Fitting a nanobody to the helical face of a CARD domain

A binder at this site has to cover a patch of small, mostly nonpolar side chains while accommodating the lysines and glutamates around it. Burying nonpolar surface is generally favorable, but stripping water from a charge is costly unless the charge finds a partner. The site, formed by helices and an adjoining loop, belongs to a CARD domain-containing protein from Carangaria, and the sequence used may be just one domain of it.

Target: MTEEKLKSVRTQFVSRVSEPVLQKLLDKLLECGVITDDEMDLSGTAKRAAKARVVIDTVRRKGSEASSALISALCEEDQWLSTELNLT

Starting nanobody: DVQLVESGGGVVQPGGSLRLSCVASGYVSSILVTGWYRQAPGKEREKVAHIYFDGRTSYADSAKGRFTISRDESKNTVYLQMNSLRPEDTAAYYCRAIALPGFPEYWGQGTLVTVSS

Every structure here is a computer model, and every effect on binding is predicted rather than measured. Numbering runs sequentially along each chain and follows no antibody scheme. Residues belong to the binder unless identified as the target's. Each design applies one or more script-chosen swaps to the incumbent, the best design so far.

Design 1 is Y52F in CDR2, where the tyrosine rests against target G33. With this swap, the nanobody is predicted to bind more loosely. The model cannot place the variant reliably, so its new contacts are unknown. Only a hydroxyl has been removed, which suggests that this group matters, although no hydrogen bond is seen for it.

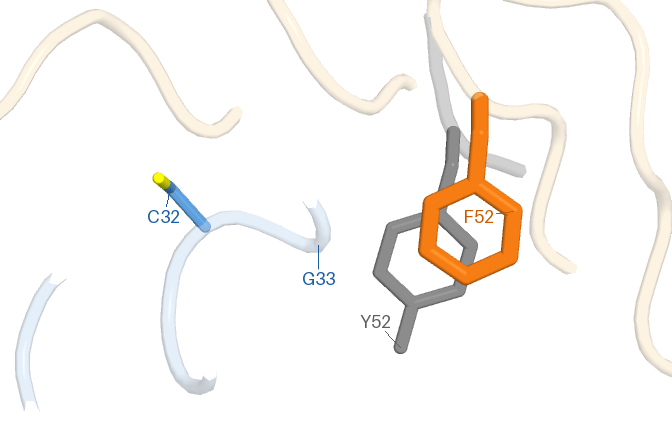
Y52F is shown with the old side chain in gray, the new one in orange, and target C32 and G33 in blue. In every panel, a dashed line is a polar contact in that particular model; only those that persist from model to model count as bonds in the text.

Design 2, Y52H, replaces the same tyrosine beside target G33 with a smaller, more polar ring. Predicted affinity worsens sharply, and again no dependable pose emerges. Aromatic character alone is apparently not enough to stand in for tyrosine.

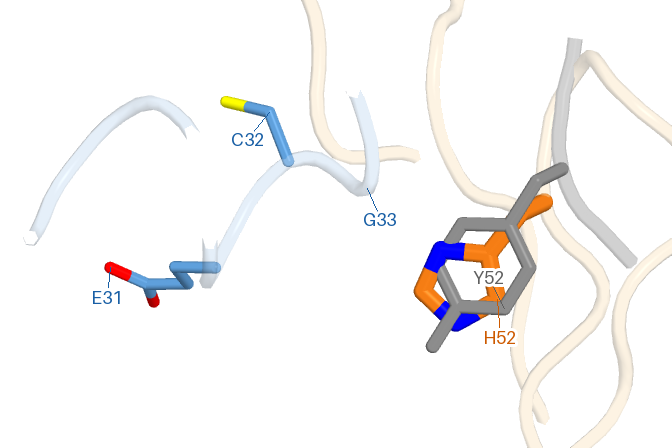
Y52H is shown beside target E31, C32 and G33.

Design 3 makes the swap L32R in CDR1, where the leucine touches target C32. What this produces is weaker predicted binding. The variant's position is uncertain, but a long, charged side chain probably suits the nonpolar surface around the cysteine poorly.

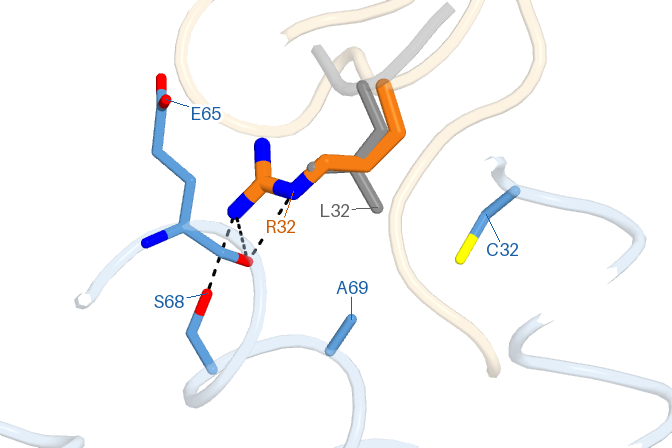
L32R is shown with target C32, E65, S68 and A69.

Design 4, V33A, trims the neighboring valine, which also lies against target C32. Applied to the incumbent, the swap is about neutral for computed binding and is not kept. Alanine only grazes the cysteine, so the valine's fuller contact seems to contribute little.

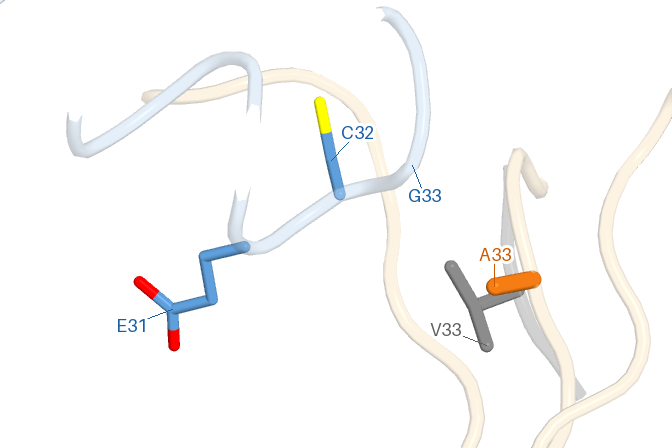
V33A is shown near target E31, C32 and G33.

Design 5 pairs F53R with R56K in CDR2. F53 leans on target V34 and E65, while R56 donates a hydrogen bond to the backbone of target G33. The pair makes the nanobody bind far worse in the prediction, with no trustworthy pose. Losing the ring's packing or the arginine's bonding geometry could each be responsible, and this design cannot separate them.

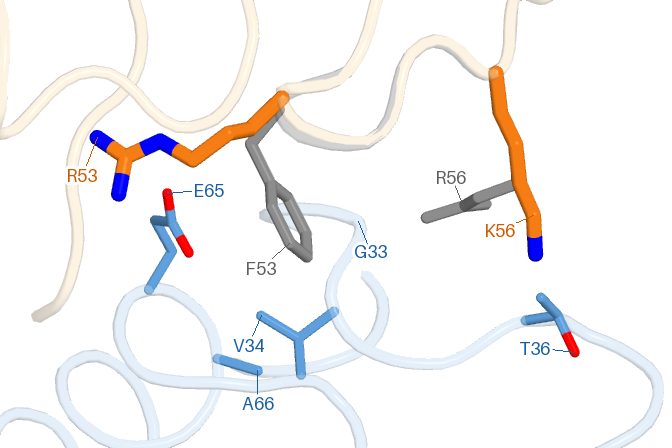
F53R and R56K are laid onto the earlier design's pose, near target G33, V34, T36 and E65.

Design 6 combines L32H and Y52D, replacing the side chains that meet target C32 and G33, respectively. This binder is expected to hold the target more loosely. Its placement is unresolved. Both swaps trade packing surface for polarity, a plausible cost that cannot be assigned to either alone.

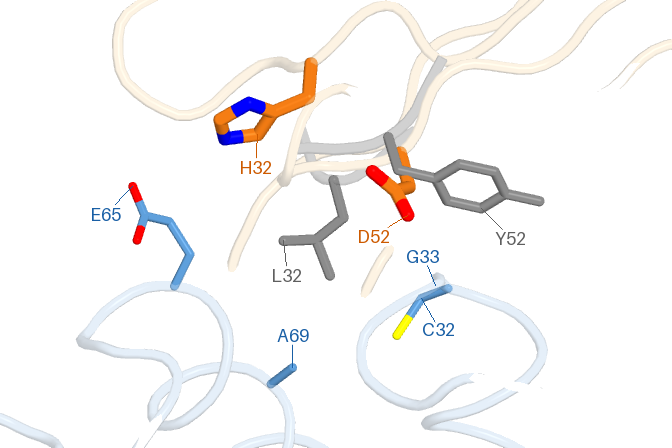
L32H and Y52D are laid onto the earlier design's pose, with target C32, G33, E65 and A69.

Design 7 is P104R in CDR3, at a proline with no consistent target contact. Predicted affinity improves, and this design becomes the incumbent. The arginine makes no lasting contact either, but its surroundings change. R96 gains a salt bridge to target E31, I98 meets that same glutamate, and F103 reaches target K28, while P101 gives up its packing against target A69, S72 and A73. Proline restricts the backbone, so replacing it may let CDR3 settle differently. A residue can thus shape an interface without being part of it.

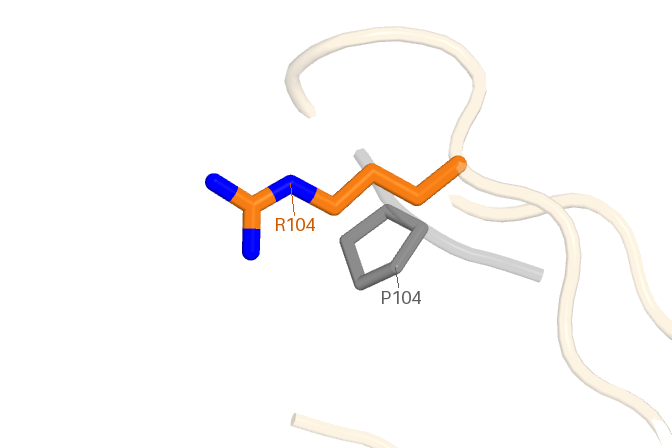
P104R is shown with no target residue close enough to draw.

Design 8 adds R96G and P101F to the incumbent carrying R104. R96 holds the salt bridge to target E31, and P101 now just brushes target S72 and E76. The result is much weaker modelled binding, with no credible pose. Glycine cannot keep the salt bridge, and a bulky ring at 101 could disturb the loop, so either swap may be at fault.

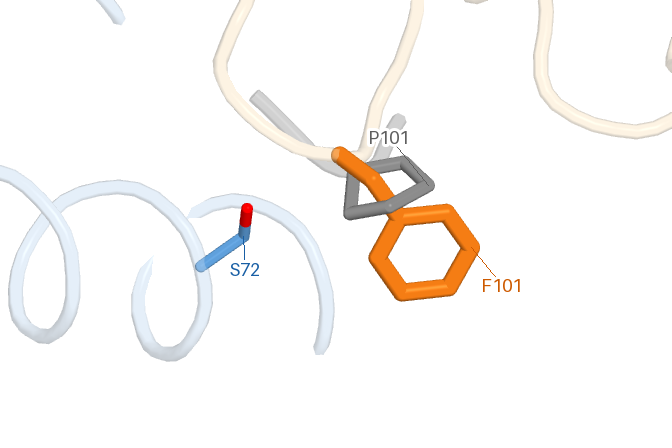
P101F is shown beside target S72.

Design 9, L100Q, changes a CDR3 leucine that sits on target S68 and A69. Applied to the incumbent, it is predicted to disfavor binding. Glutamine keeps the contact with target A69 and forms a hydrogen bond to target S72, but no longer covers target S68. The new bond probably fails to repay the lost packing and the cost of taking an amide out of water.

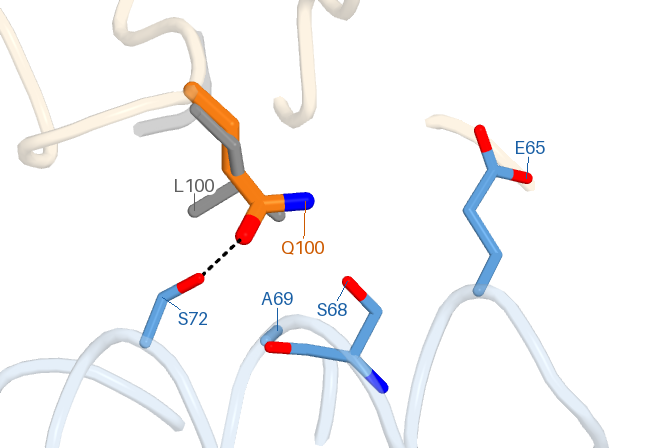
L100Q is shown with target E65, S68, A69 and S72.

Design 10 is F53I, at the ring that spans target V34 and E65. The swap makes the nanobody a worse binder in the model. Isoleucine retains target E65 but loses target V34. Elsewhere, I98 gains contact with target C32, and the G102 backbone loses a hydrogen bond to target E76. Being nonpolar seems insufficient at 53, where the reach of the ring may count too.

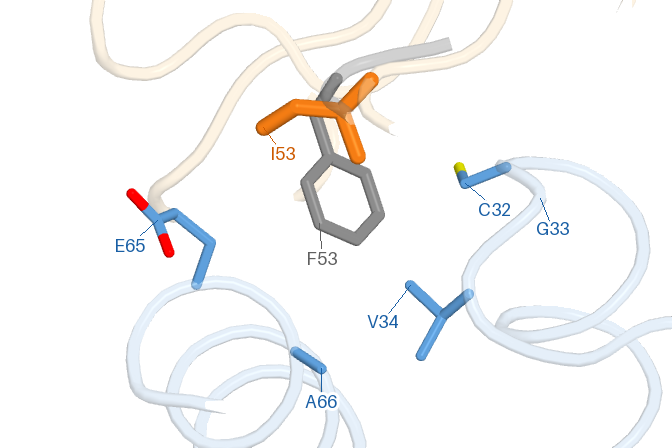
F53I is shown among target C32, G33, V34, E65 and A66.

Design 11, L100F, puts an aromatic ring in place of the leucine on target S68 and A69. The nanobody is predicted to bind less tightly. Phenylalanine touches target S68 and S72 but leaves target A69, suggesting that a flat, rigid ring fits this stretch of helix less well than leucine.

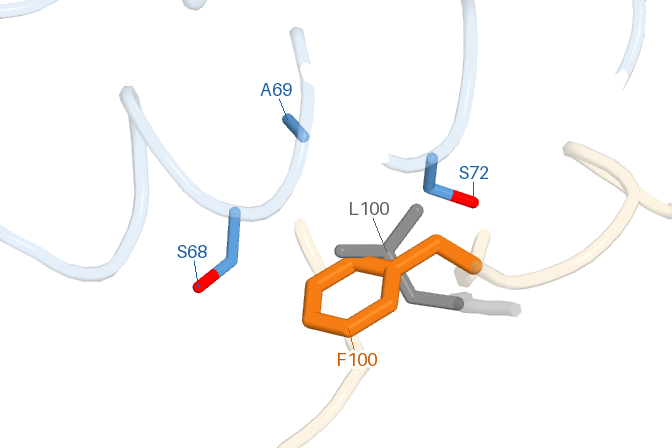
L100F is shown against target S68, A69 and S72.

Design 12 tries L32R with R104 present, where the leucine contacts both C32 and A69 of the target. Computed affinity falls steeply. There is no reliable pose to inspect, but pushing a charge against these nonpolar residues is a likely cause.

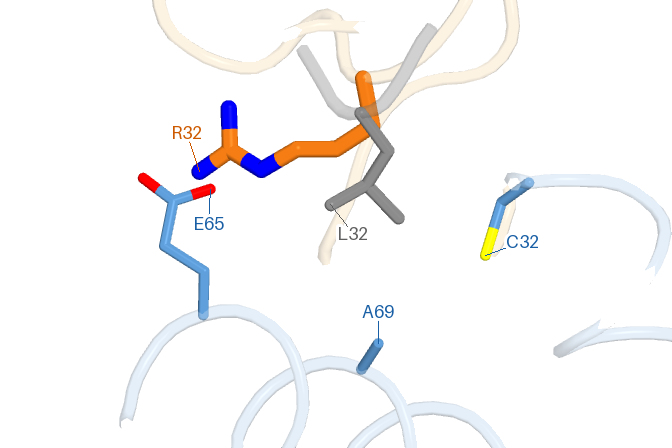
L32R is shown with target C32, E65 and A69.

Design 13 joins V33M in CDR1 to F103L in CDR3. V33 touches target C32, and F103 spreads over target K28, C32, A69, S72 and A73. What the pair produces is tighter predicted binding, and both swaps pass into the new incumbent. M33 keeps the cysteine contact, while L103 lies on target K28, A69 and A73. I98 gains target C32, and the G102 backbone loses its hydrogen bond to target E76. A flexible methionine and a smaller leucine may let the side chains fit together better around the cysteine, though neither swap can be credited alone.

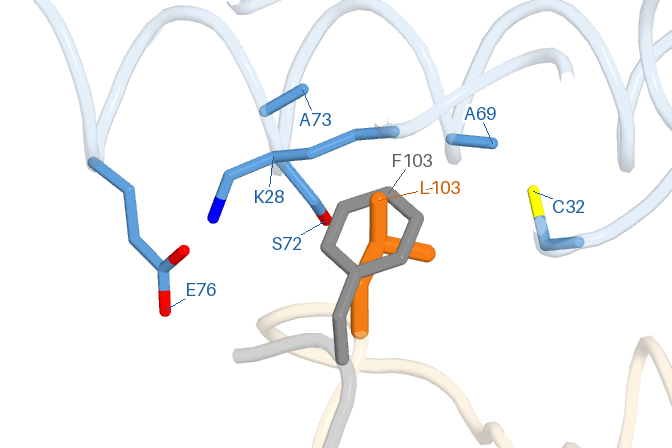
F103L is shown with target K28, C32, A69, S72, A73 and E76.

Design 14 brings L100F to this incumbent, whose leucine still rests on target S68 and A69. Here the swap strongly disfavors binding in the calculation, and the model finds no convincing arrangement. The repacked loop may have less room to accommodate a ring.

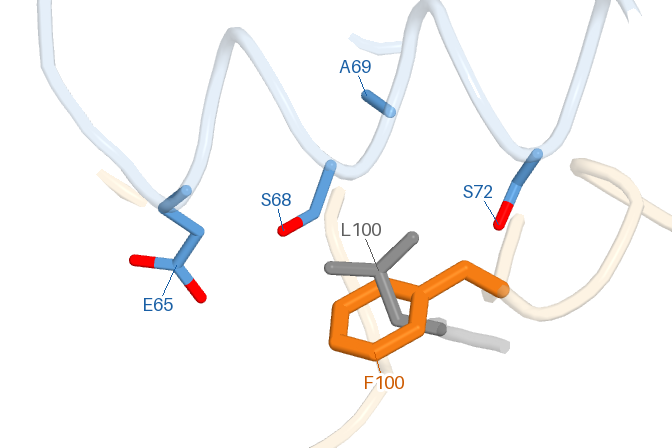
L100F is shown near target E65, S68, A69 and S72.

Design 15 makes two CDR1 swaps, S29L and L32E. S29 has no regular contact with the target, whereas L32 touches target C32. Together they are predicted to make the nanobody bind far worse, and its pose is undetermined. A glutamate at 32 would bring charge to a nonpolar spot and could repel nearby target E65. That fits the other polar replacements at 32, but S29L may also contribute.

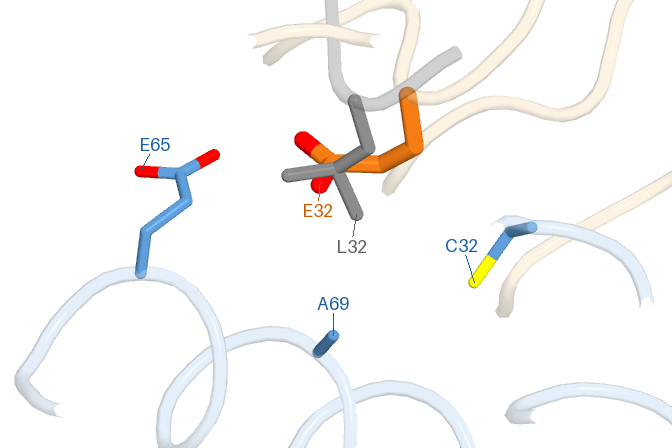
L32E is shown beside target C32, E65 and A69.

Design 16 couples R56Y with L100P. R56 bonds to the backbone of target G33, and L100 covers target S68 and A69. This variant is expected to bind much more loosely, and it cannot be positioned with confidence. Tyrosine may miss the backbone bond, while proline both removes leucine's reach and constrains CDR3. Their separate effects are unknown.

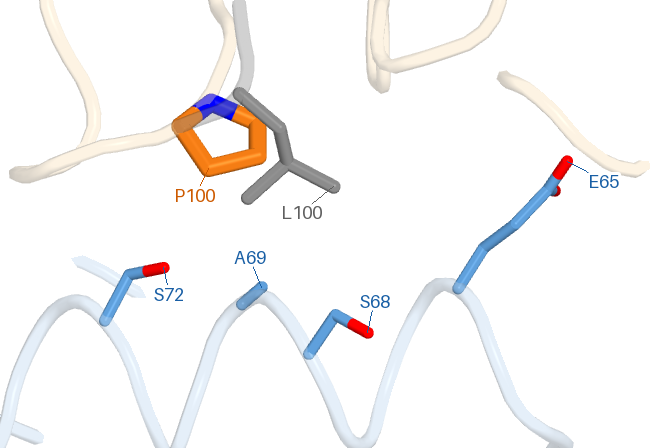
L100P is shown with target E65, S68, A69 and S72.

Design 17, V28I, adds a single carbon to a CDR1 residue that has no persistent target contact. Modelled affinity improves, and the swap is carried forward. I28 also stays off the target. L32 picks up target E65, while L100 loses target A69 and the G102 backbone loses a hydrogen bond to target S72. A small shift in CDR1 is possible, but these contacts do not clearly explain the gain.

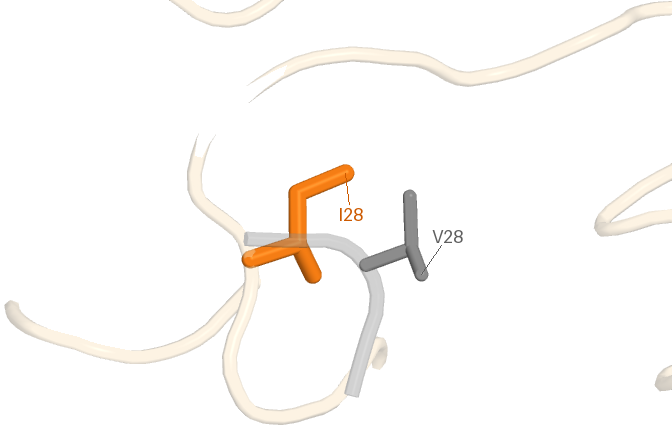
V28I is shown with the old binder laid onto the new pose and no target residue near enough to draw.

Design 18 combines R96E and I98V in CDR3. R96 pairs with target E31, and I98 lies against target E31 and C32. What these swaps produce is far weaker predicted binding. E96 has no stable target contact, V98 keeps only the cysteine, and L103 loses its contact with target C32. Reversing the charge opposite a glutamate is a likely cause, although the shorter side chain at 98 may share the blame.

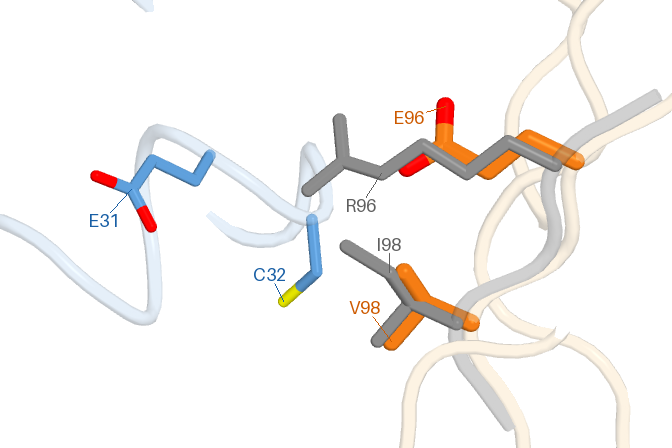
I98V and R96E are shown with target E31 and C32.

The best design overall is design 17, which carries V28I, V33M, F103L and P104R. It is predicted to bind far better than the starting nanobody, and its interface is modelled with moderate confidence.

Final nanobody: DVQLVESGGGVVQPGGSLRLSCVASGYISSILMTGWYRQAPGKEREKVAHIYFDGRTSYADSAKGRFTISRDESKNTVYLQMNSLRPEDTAAYYCRAIALPGLREYWGQGTLVTVSS

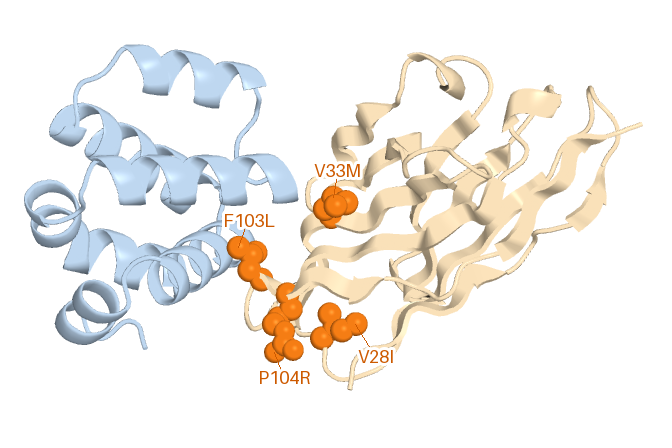
The whole final complex is shown with the target in pale blue, the binder in pale orange, and the side chains that differ from the start as orange spheres.

The predictions favor a binder that surrounds target C32 with nonpolar surface, supplied here by L32, M33, I98, L103 and the ring of Y52. L103 also covers target A69 and A73, and methionine at 33 with leucine at 103 is favored as a pair. Shape counts as well as polarity. Tyrosine is preferred to phenylalanine or histidine at 52, beside target G33. Phenylalanine is preferred to isoleucine at 53, across target V34 and E65. Leucine is preferred to glutamine or phenylalanine at 100, where it ends up on target E65 and S68.

Around this core, the favored designs keep two arginines, R96 for a salt bridge to target E31 and R56 for a hydrogen bond to the backbone of target G33. Both are changed only alongside other swaps, so their individual importance is inferred. Away from direct contact, the predictions favor isoleucine at 28 and arginine over proline at 104, perhaps for the way they set the loops. They argue against placing a charge at 32, disrupting the contacts of R56 or R96, or exchanging a well-fitted leucine at 100 for extra bulk or a hydrogen bond.